The target is a DUF1330 domain-containing protein from Gammaproteobacteria.

Target sequence: MAGYVVIRIEASDPSQLTSYQAVAPSIVEKHQGKFLARGGEVNSLEGPNEARRIIIIEFPSLQAANDFYHSDDYTAARALRKDVAVAEIISVAGID

Starting minibinder sequence: SIPELERRAVRIQRRILRTARRLARERGKKPLTRVSDSEAPIAVARAFAAFEEDDDEESRRLRRAAKRYFQFLKRLQQLQAEAAAQ

Predicted starting complex, target first:
């Protein structure tokens, strides 16, 4: 049963996300993840307007998704953006 | 060419990691583990994090070098993606 990490991330200067974005594929791959959405067009269909970048990553399980987030690798990646971006991150279990 | 840019990325990451390992040792920080070239981007991020709170000139230079490396790496990744789409 797959697990998912959903990231909503915003920076006042989008160029300041370059370092975080450059390392993220290596970390996702190492932890057996697959990007399903990575900052593509967002349409706010109901509720408050969503203007942030949305990233969706599929992992082999919810535990794998949680392990990715808590890993030393991802913790280091957070250091690259913590002073220049605000992120809201959840993990969620898939249905199969 | 993409192979030349890939070789340049390897040279840059190795230089950053050598400096980071030396500084970590000199300051009694936890040793930074050697990694393969394929995992080097992760290691550079870890080096950045290890010196995030250090406010001396060498640490600032290391963090700036890491940031420039990621800018270079991001451009290389874009070129690789474009080539793969052809």
């Amino acid at each position: 049963m797959a697990g998912y990490v959903v990231i909503r991330i915003e920076a006042s200067d989008p160029s300041q996300l370059t370092s975080y974005q450059a390392v993220a594929p290596s970390i996702v791959e190492k932890h057996q993840g697959k990007f399903l959405a990575r900052g593509g067009e967002v349409n706010s269909l109901e509720g408050p307007n969503e203007a942030r970048r949305i990233i969706i990553i599929e992992f082999p399980s919810l535990q794998a998704a949680n392990d990715f987030y808590h890993s030393d690798d991802y913790t280091a990646a957070r250091a690259l953006r913590k002073d220049v971006a605000v992120a809201e991150i959840i993990s969620v279990a898939g249905i199969d | 060419s993409i192979p030349e840019l890939e070789r340049r990325a390897v040279r840059i990451q190795r230089r950053i990691l050598r400096t980071a390992r030396r500084l970590a040792r000199e300051r009694g920080k936890k040793p930074l583990t050697r990694v393969s070239d394929s995992e080097a981007p992760i290691a550079v991020a870890r080096a950045f994090a290890a010196f995030e709170e250090d406010d001396d000139e060498e640490s600032r230079r290391l963090r700036r070098a890491a940031k420039r490396y990621f800018q270079f790496l991001k451009r290389l990744q874009q070129l690789q993606a474009e080539a793969a789409a052809q």

All structures and effects on binding described here were computed, not measured.

P41F in the binder produced far looser predicted binding than the starting design, which served as the reference, meaning the best design so far. P41, in the binder's second helix, only grazed target V23 and S26, whereas phenylalanine rested against both. However, the neighbouring binder residue I42 lost its contacts with target S26 and I27, and binder E39 lost its salt bridge to target K30. The large ring may have made room for itself by disturbing the surrounding fit. The edit was dropped.

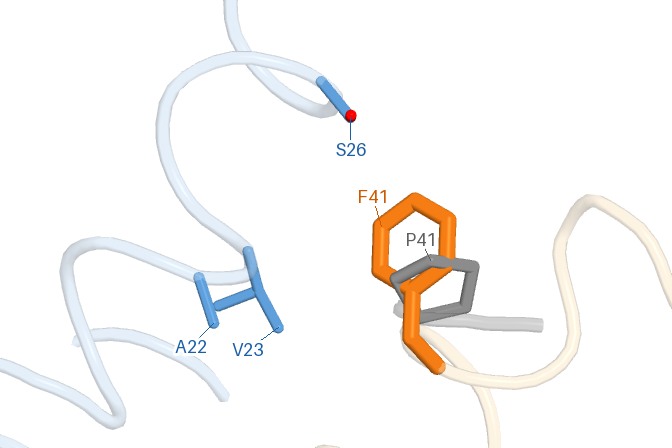
P41F beside target A22, V23 and S26, with the old side chain in gray, the new one in orange and target residues in blue. Here and below, any dashes link polar atoms that lie close in one sampled model; a bond that most other predictions lack is treated as absent in the text.

The double edit E52A/F70N seemed to hurt predicted binding severely. In the reference, E52 in a binder loop formed a salt bridge with target K82, while lying near the like charge of target D83. F70, in the binder's third helix, sat against a largely nonpolar patch made of target S19, A22, V23 and L80. With both replaced, the binder could not be placed reliably on the target. This design could not show which edit was responsible, and neither was kept.

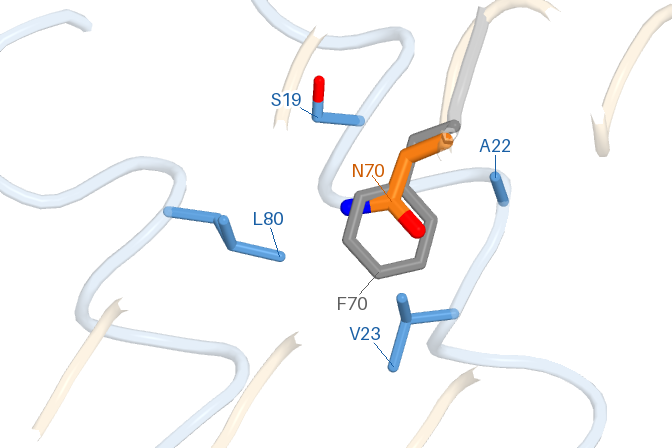
The F70N edit with target S19, A22, V23 and L80.

As a result of F70L, predicted affinity increased greatly. Leucine touched the same target residues as phenylalanine had: S19, A22, V23 and L80. Nearby, binder K67 came to lie against target L80 and hydrogen-bonded to its backbone. The gain came even though binder I42 lost target S26, binder L73 lost target A22, and binder K74 approached the like charge of target R38. A smaller, more flexible hydrophobic side chain probably let the helix settle better on this patch. This design became the reference.

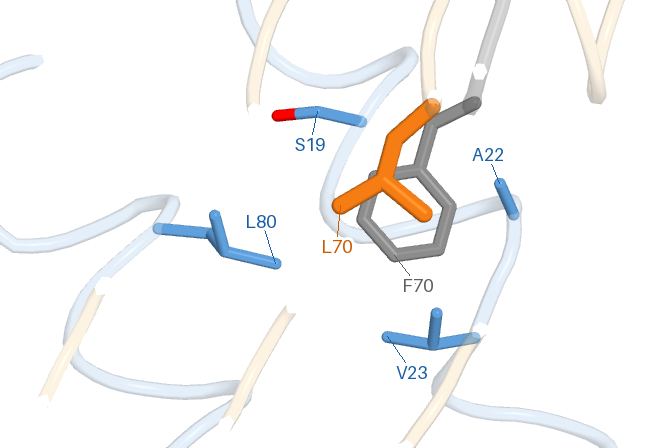
F70L among target S19, A22, V23 and L80.

The next design examined L70V, and modelled binding was sharply diminished. Leucine's contacts with target S19, A22, V23 and L80 gave way to a complex too uncertain to interpret. Valine is also hydrophobic, but it is shorter and branches at the beta carbon, right beside the backbone. It may have lacked the reach or the shape that the patch required. L70 was retained.

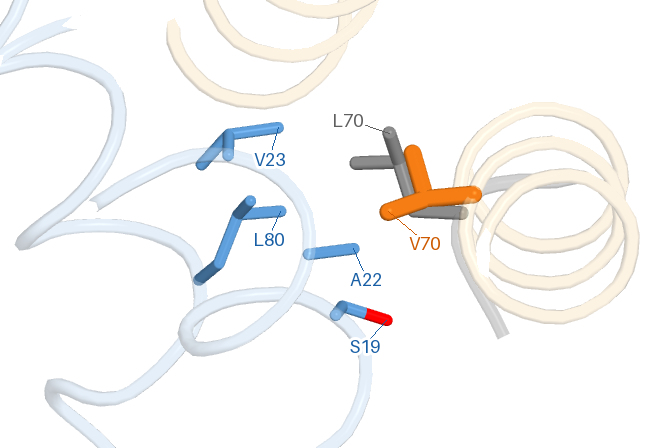
L70V shown with target S19, A22, V23 and L80.

Relative to the reference, R46Q made the predicted interaction weaker. R46, in the binder's second helix, formed a salt bridge with target D73 and leaned on target A76. Glutamine kept the A76 contact but offered D73 only a hydrogen bond from a neutral side chain. New contacts from binder I42 to target V23 and S26, and from binder A45 to target V23, did not make up the difference. This suggested that a positive charge opposite the aspartate was useful, and the edit was discarded.

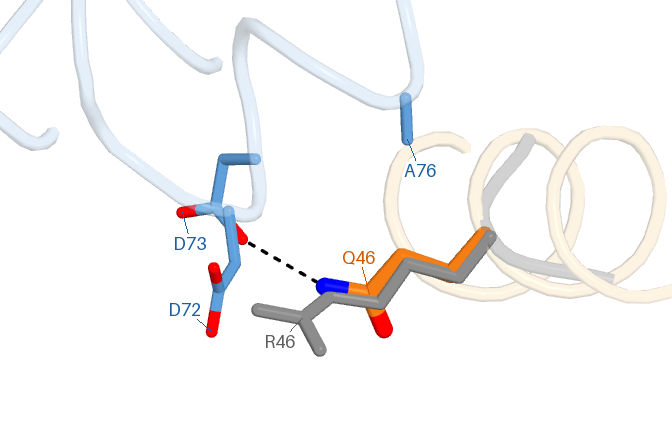
R46Q opposite target D72, D73 and A76.

The L70I variant was expected to bind far less tightly than the reference. Where leucine had met target S19, A22, V23 and L80, isoleucine yielded no dependable arrangement of the two chains. These side chains are isomers, so size and hydrophobicity could hardly account for the gap. Like valine, isoleucine is beta-branched, which pointed to shape: leucine carries its fork farther from the helix, where it may fit the target better. The reference was unchanged.

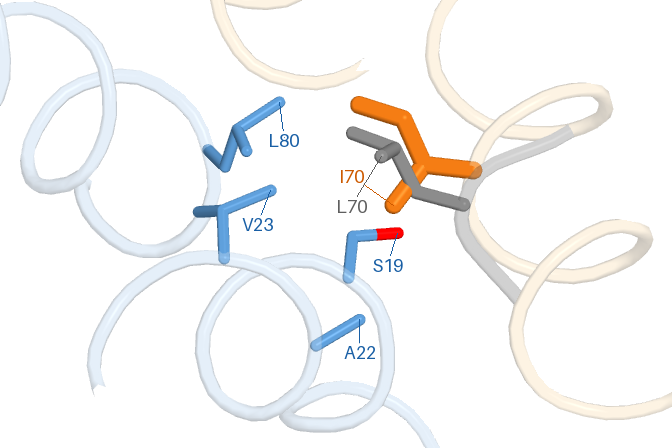
L70I next to target S19, A22, V23 and L80.

P41F, now made in the binder carrying L70, produced looser computed binding than the reference. The ring again replaced a faint contact with target V23 by fuller contacts with V23 and S26. Binder I42 again came away from target I27, and this time binder A45 also lost target A76. A setback on both backgrounds suggested that the trouble lay with the ring itself, perhaps as a wedge between the helices. Proline stayed.

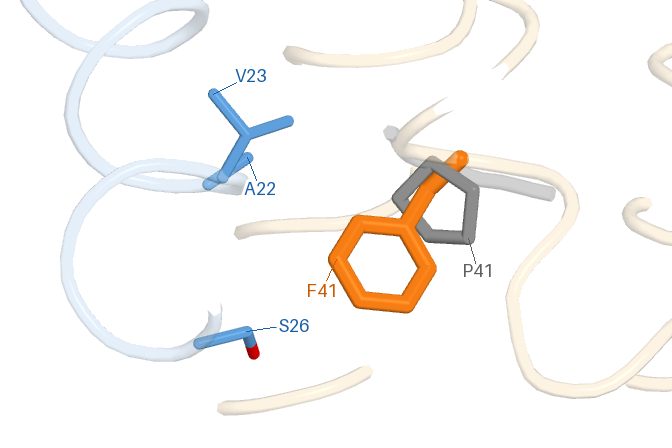
P41F in the L70 binder, with target A22, V23 and S26.

Q71E seemed not to matter for predicted binding. Glutamine at this site in the binder's third helix lay against target T18, and glutamate did the same. The two have nearly the same shape, and the contact apparently tolerated the added negative charge. With no advantage to show, the edit was not carried forward.

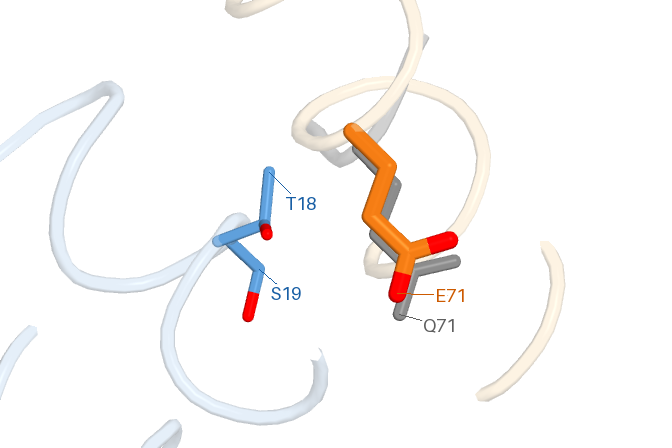
Q71E near target T18 and S19.

With L70Q, computed affinity decreased steeply. The binder no longer had a well-defined position on the target, so no new contacts could be assigned. Glutamine is not beta-branched and has ample reach, but it would bring a polar amide to the place where leucine met target S19, A22, V23 and L80. Taking an amide out of water is costly without good hydrogen-bond partners, so the site seemed to need nonpolar character as well as a suitable shape. Leucine was kept.

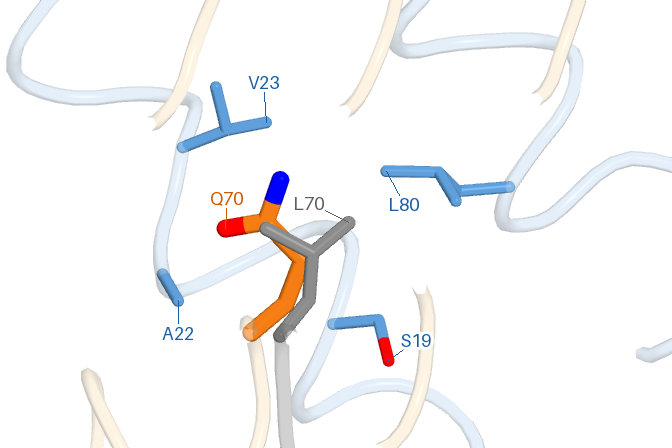
L70Q with target S19, A22, V23 and L80.

When L73V was examined, predicted binding was enhanced. In the reference, L73 in the binder's third helix had no consistent contact with the target. Valine only brushed target A22, and elsewhere binder A45 lost its contact with target A76. These small changes did not explain the gain. The design, now carrying F70L/L73V, became the reference.

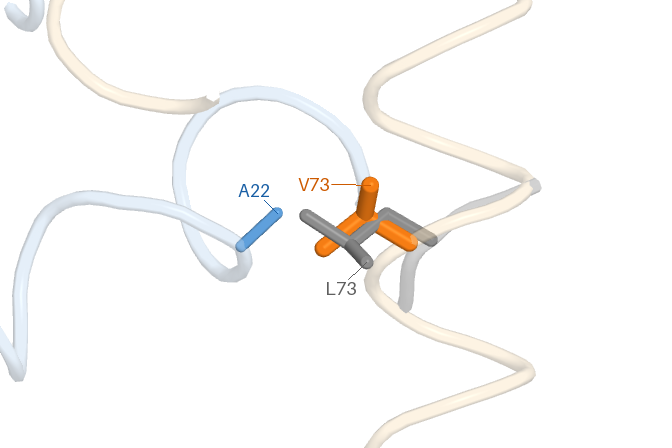
L73V beside target A22.

Compared with that reference, F48N/L70H made the modelled interaction far weaker. Binder F48, in the second helix, had covered target A79 and L80, while binder L70 met target S19, A22 and L80. The edits thus put more polar groups at two sites that shared the same target leucine, and no trustworthy placement of the binder emerged. Loss of hydrophobic packing was a likely cause, although the share of each edit could not be separated. Both were dropped.

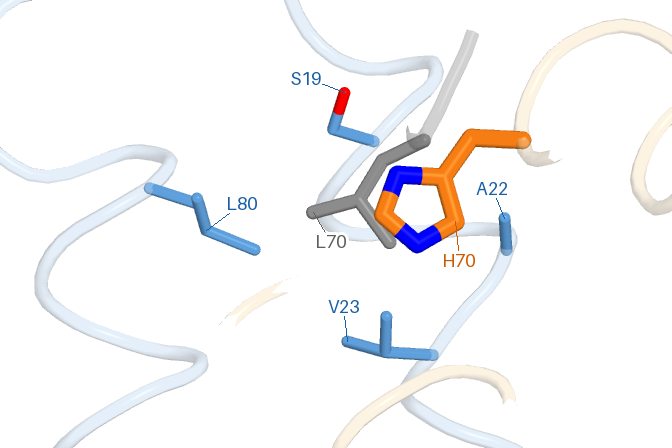
The L70H edit with target S19, A22, V23 and L80.

The I42V variant was predicted to bind about as well as the reference. Isoleucine touched target I27 and D73, while valine, one carbon smaller, touched target V23 and D73. One nonpolar contact apparently stood in for another. This also cautioned against blaming the P41F results on the lost I27 contact alone, since here it went without evident cost. The reference kept I42.

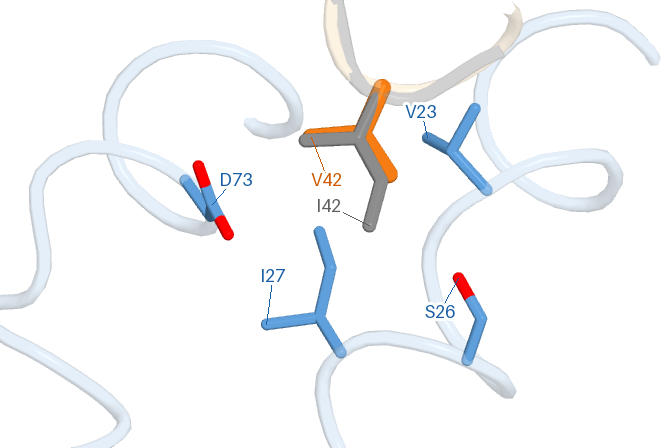
I42V among target V23, S26, I27 and D73.

R46K/K74Y in the binder produced tighter predicted binding than the reference. K46 preserved the salt bridge to target D73 and the contacts with target D72 and A76, and it also lay closely against D73. Y74 met target T18, Q21 and A22, as lysine had, but no longer held a positive charge near target R38. Binder Q71 shifted from target T18 to S19. Relief of repulsion, the broad surface of the tyrosine ring or a closer fit at position 46 could each have helped, but neither edit was tested alone. Both were carried into the new reference.

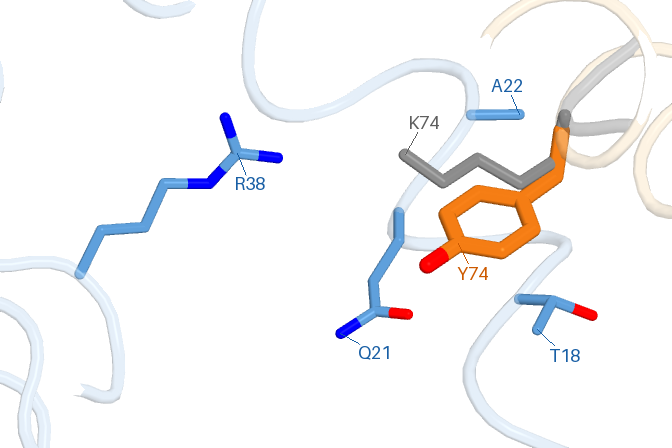
The K74Y edit with target T18, Q21, A22 and R38.

P41Y appeared to hurt modelled binding. Proline had scarcely reached target V23, whereas tyrosine pressed against V23 and S26 and made a hydrogen bond to S26. Binder E52 gained a contact with target A79, and binder I42 lost target I27. As with phenylalanine, an aromatic ring here added local contacts in a poorer design, which suggested that even a hydrogen bond could not repay the cost of its bulk. P41 remained.

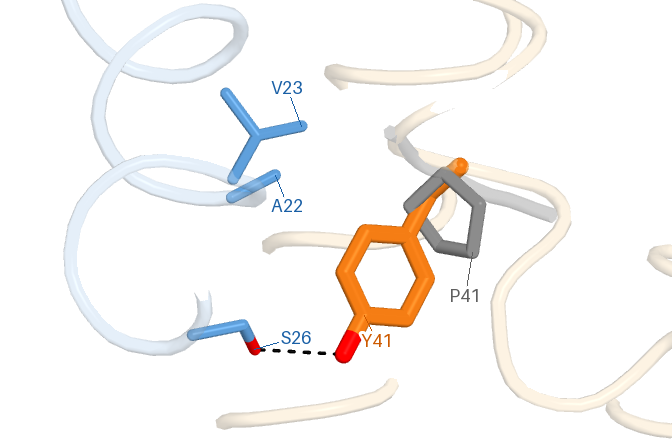
P41Y alongside target A22, V23 and S26.

As a result of A45L, predicted affinity decreased. Alanine, in the binder's second helix, touched only target L80, while leucine reached target V23, A76, A77 and L80. Binder I42 gained target V23 but lost D73, and binder K46 lost its close packing with target D72 and D73. The larger side chain may have propped the helix away from these acidic residues, a reason to judge any edit by its neighbours' contacts as well as its own. Alanine was retained.

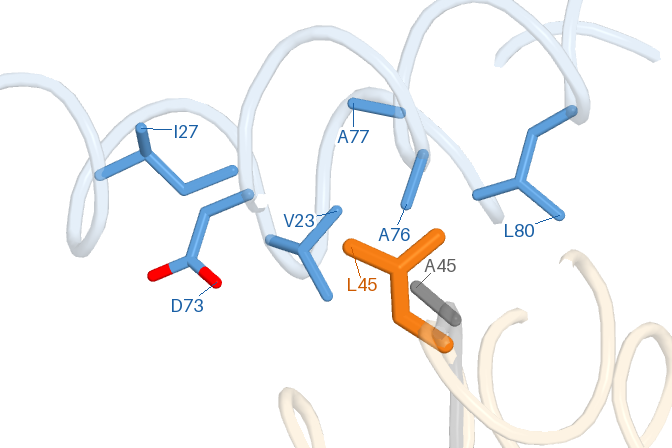
A45L among target V23, I27, D73, A76, A77 and L80.

The next design examined F48Y, and computed binding was essentially unaffected. Both rings lay against target A79 and L80. The aromatic surface they share presumably supplied the contact, with the added hydroxyl neither helping nor interfering. The reference kept F48.

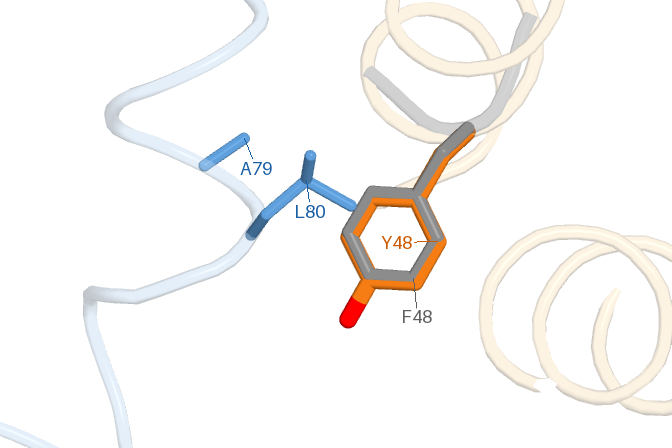
F48Y next to target A79 and L80.

Relative to the reference, S59A made the predicted interaction neither stronger nor weaker. At this position in the binder's third helix, neither serine nor alanine made a lasting contact with the target. Alanine generally favors helices more than serine does, but no benefit showed here, and the edit was not adopted.

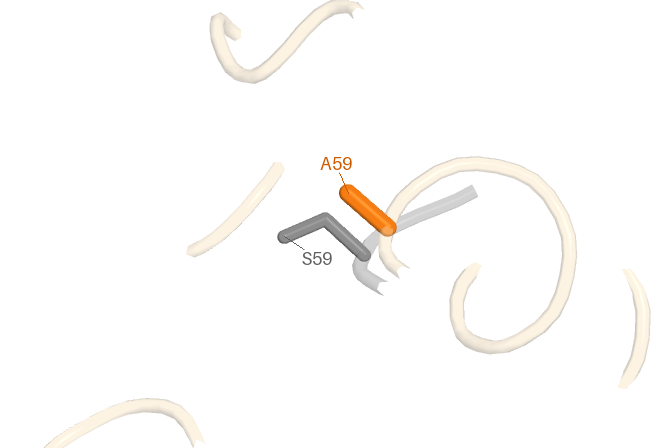
S59A in the binder, with no target residue near enough to be drawn.

The E52S variant was expected to bind about as tightly as the reference. The glutamate in the binder's loop formed a salt bridge with target K82, whereas serine had no regular partner on the target. The bridge therefore seemed to contribute little, as often happens when water competes for both charges. This contrasted with binder position 46, where giving up a salt bridge had come with a predicted loss. E52 stayed.

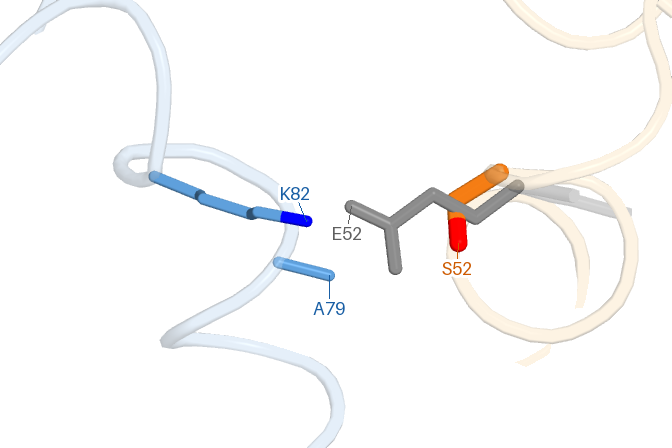
E52S near target A79 and K82.

The best design overall carried R46K/F70L/L73V/K74Y. It was predicted to bind far better than the starting design, and its interface was modelled with confidence.

Final sequence: SIPELERRAVRIQRRILRTARRLARERGKKPLTRVSDSEAPIAVAKAFAAFEEDDDEESRRLRRAAKRYLQFVYRLQQLQAEAAAQ

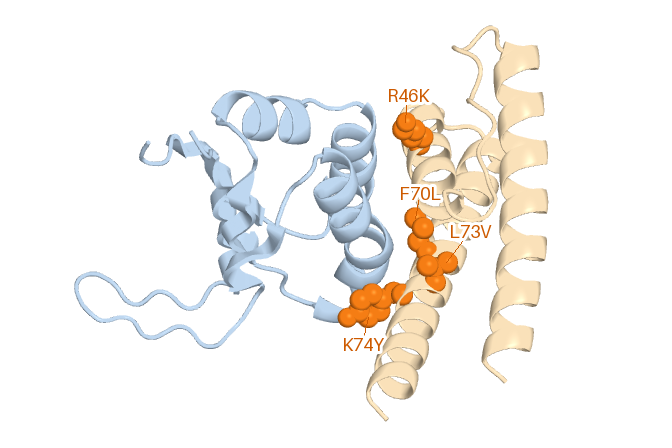
The whole final complex, with the target in pale blue, the binder in pale orange and the side chains that differ from the start as orange spheres.

The predictions favored a binder that laid two helices against the target's helical surface around A22, A76 and L80. On the binder's third helix, position 70 called for leucine, which is nonpolar and branches away from the backbone. Phenylalanine, valine, isoleucine and glutamine all fared far worse, as did the double edits containing asparagine or histidine. Around it, binder K67 and Q77 hydrogen-bonded to the backbone of target L80 and A22 respectively, though neither was varied. Valine was preferred to leucine at binder position 73, and tyrosine at 74, near target R38, was favored in combination with K46.

On the binder's second helix, the predictions favored a positive charge at 46 opposite target D73, and small residues at 41 and 45. They accepted either phenylalanine or tyrosine at 48, over target A79 and L80, and either isoleucine or valine at 42. The edits tried at binder positions 52, 59 and 71, each taken alone, made little difference. The changes to avoid for predicted affinity were replacing L70, neutralizing position 46, and adding an aromatic ring at 41 or a leucine at 45, even where the larger side chain touched more of the target.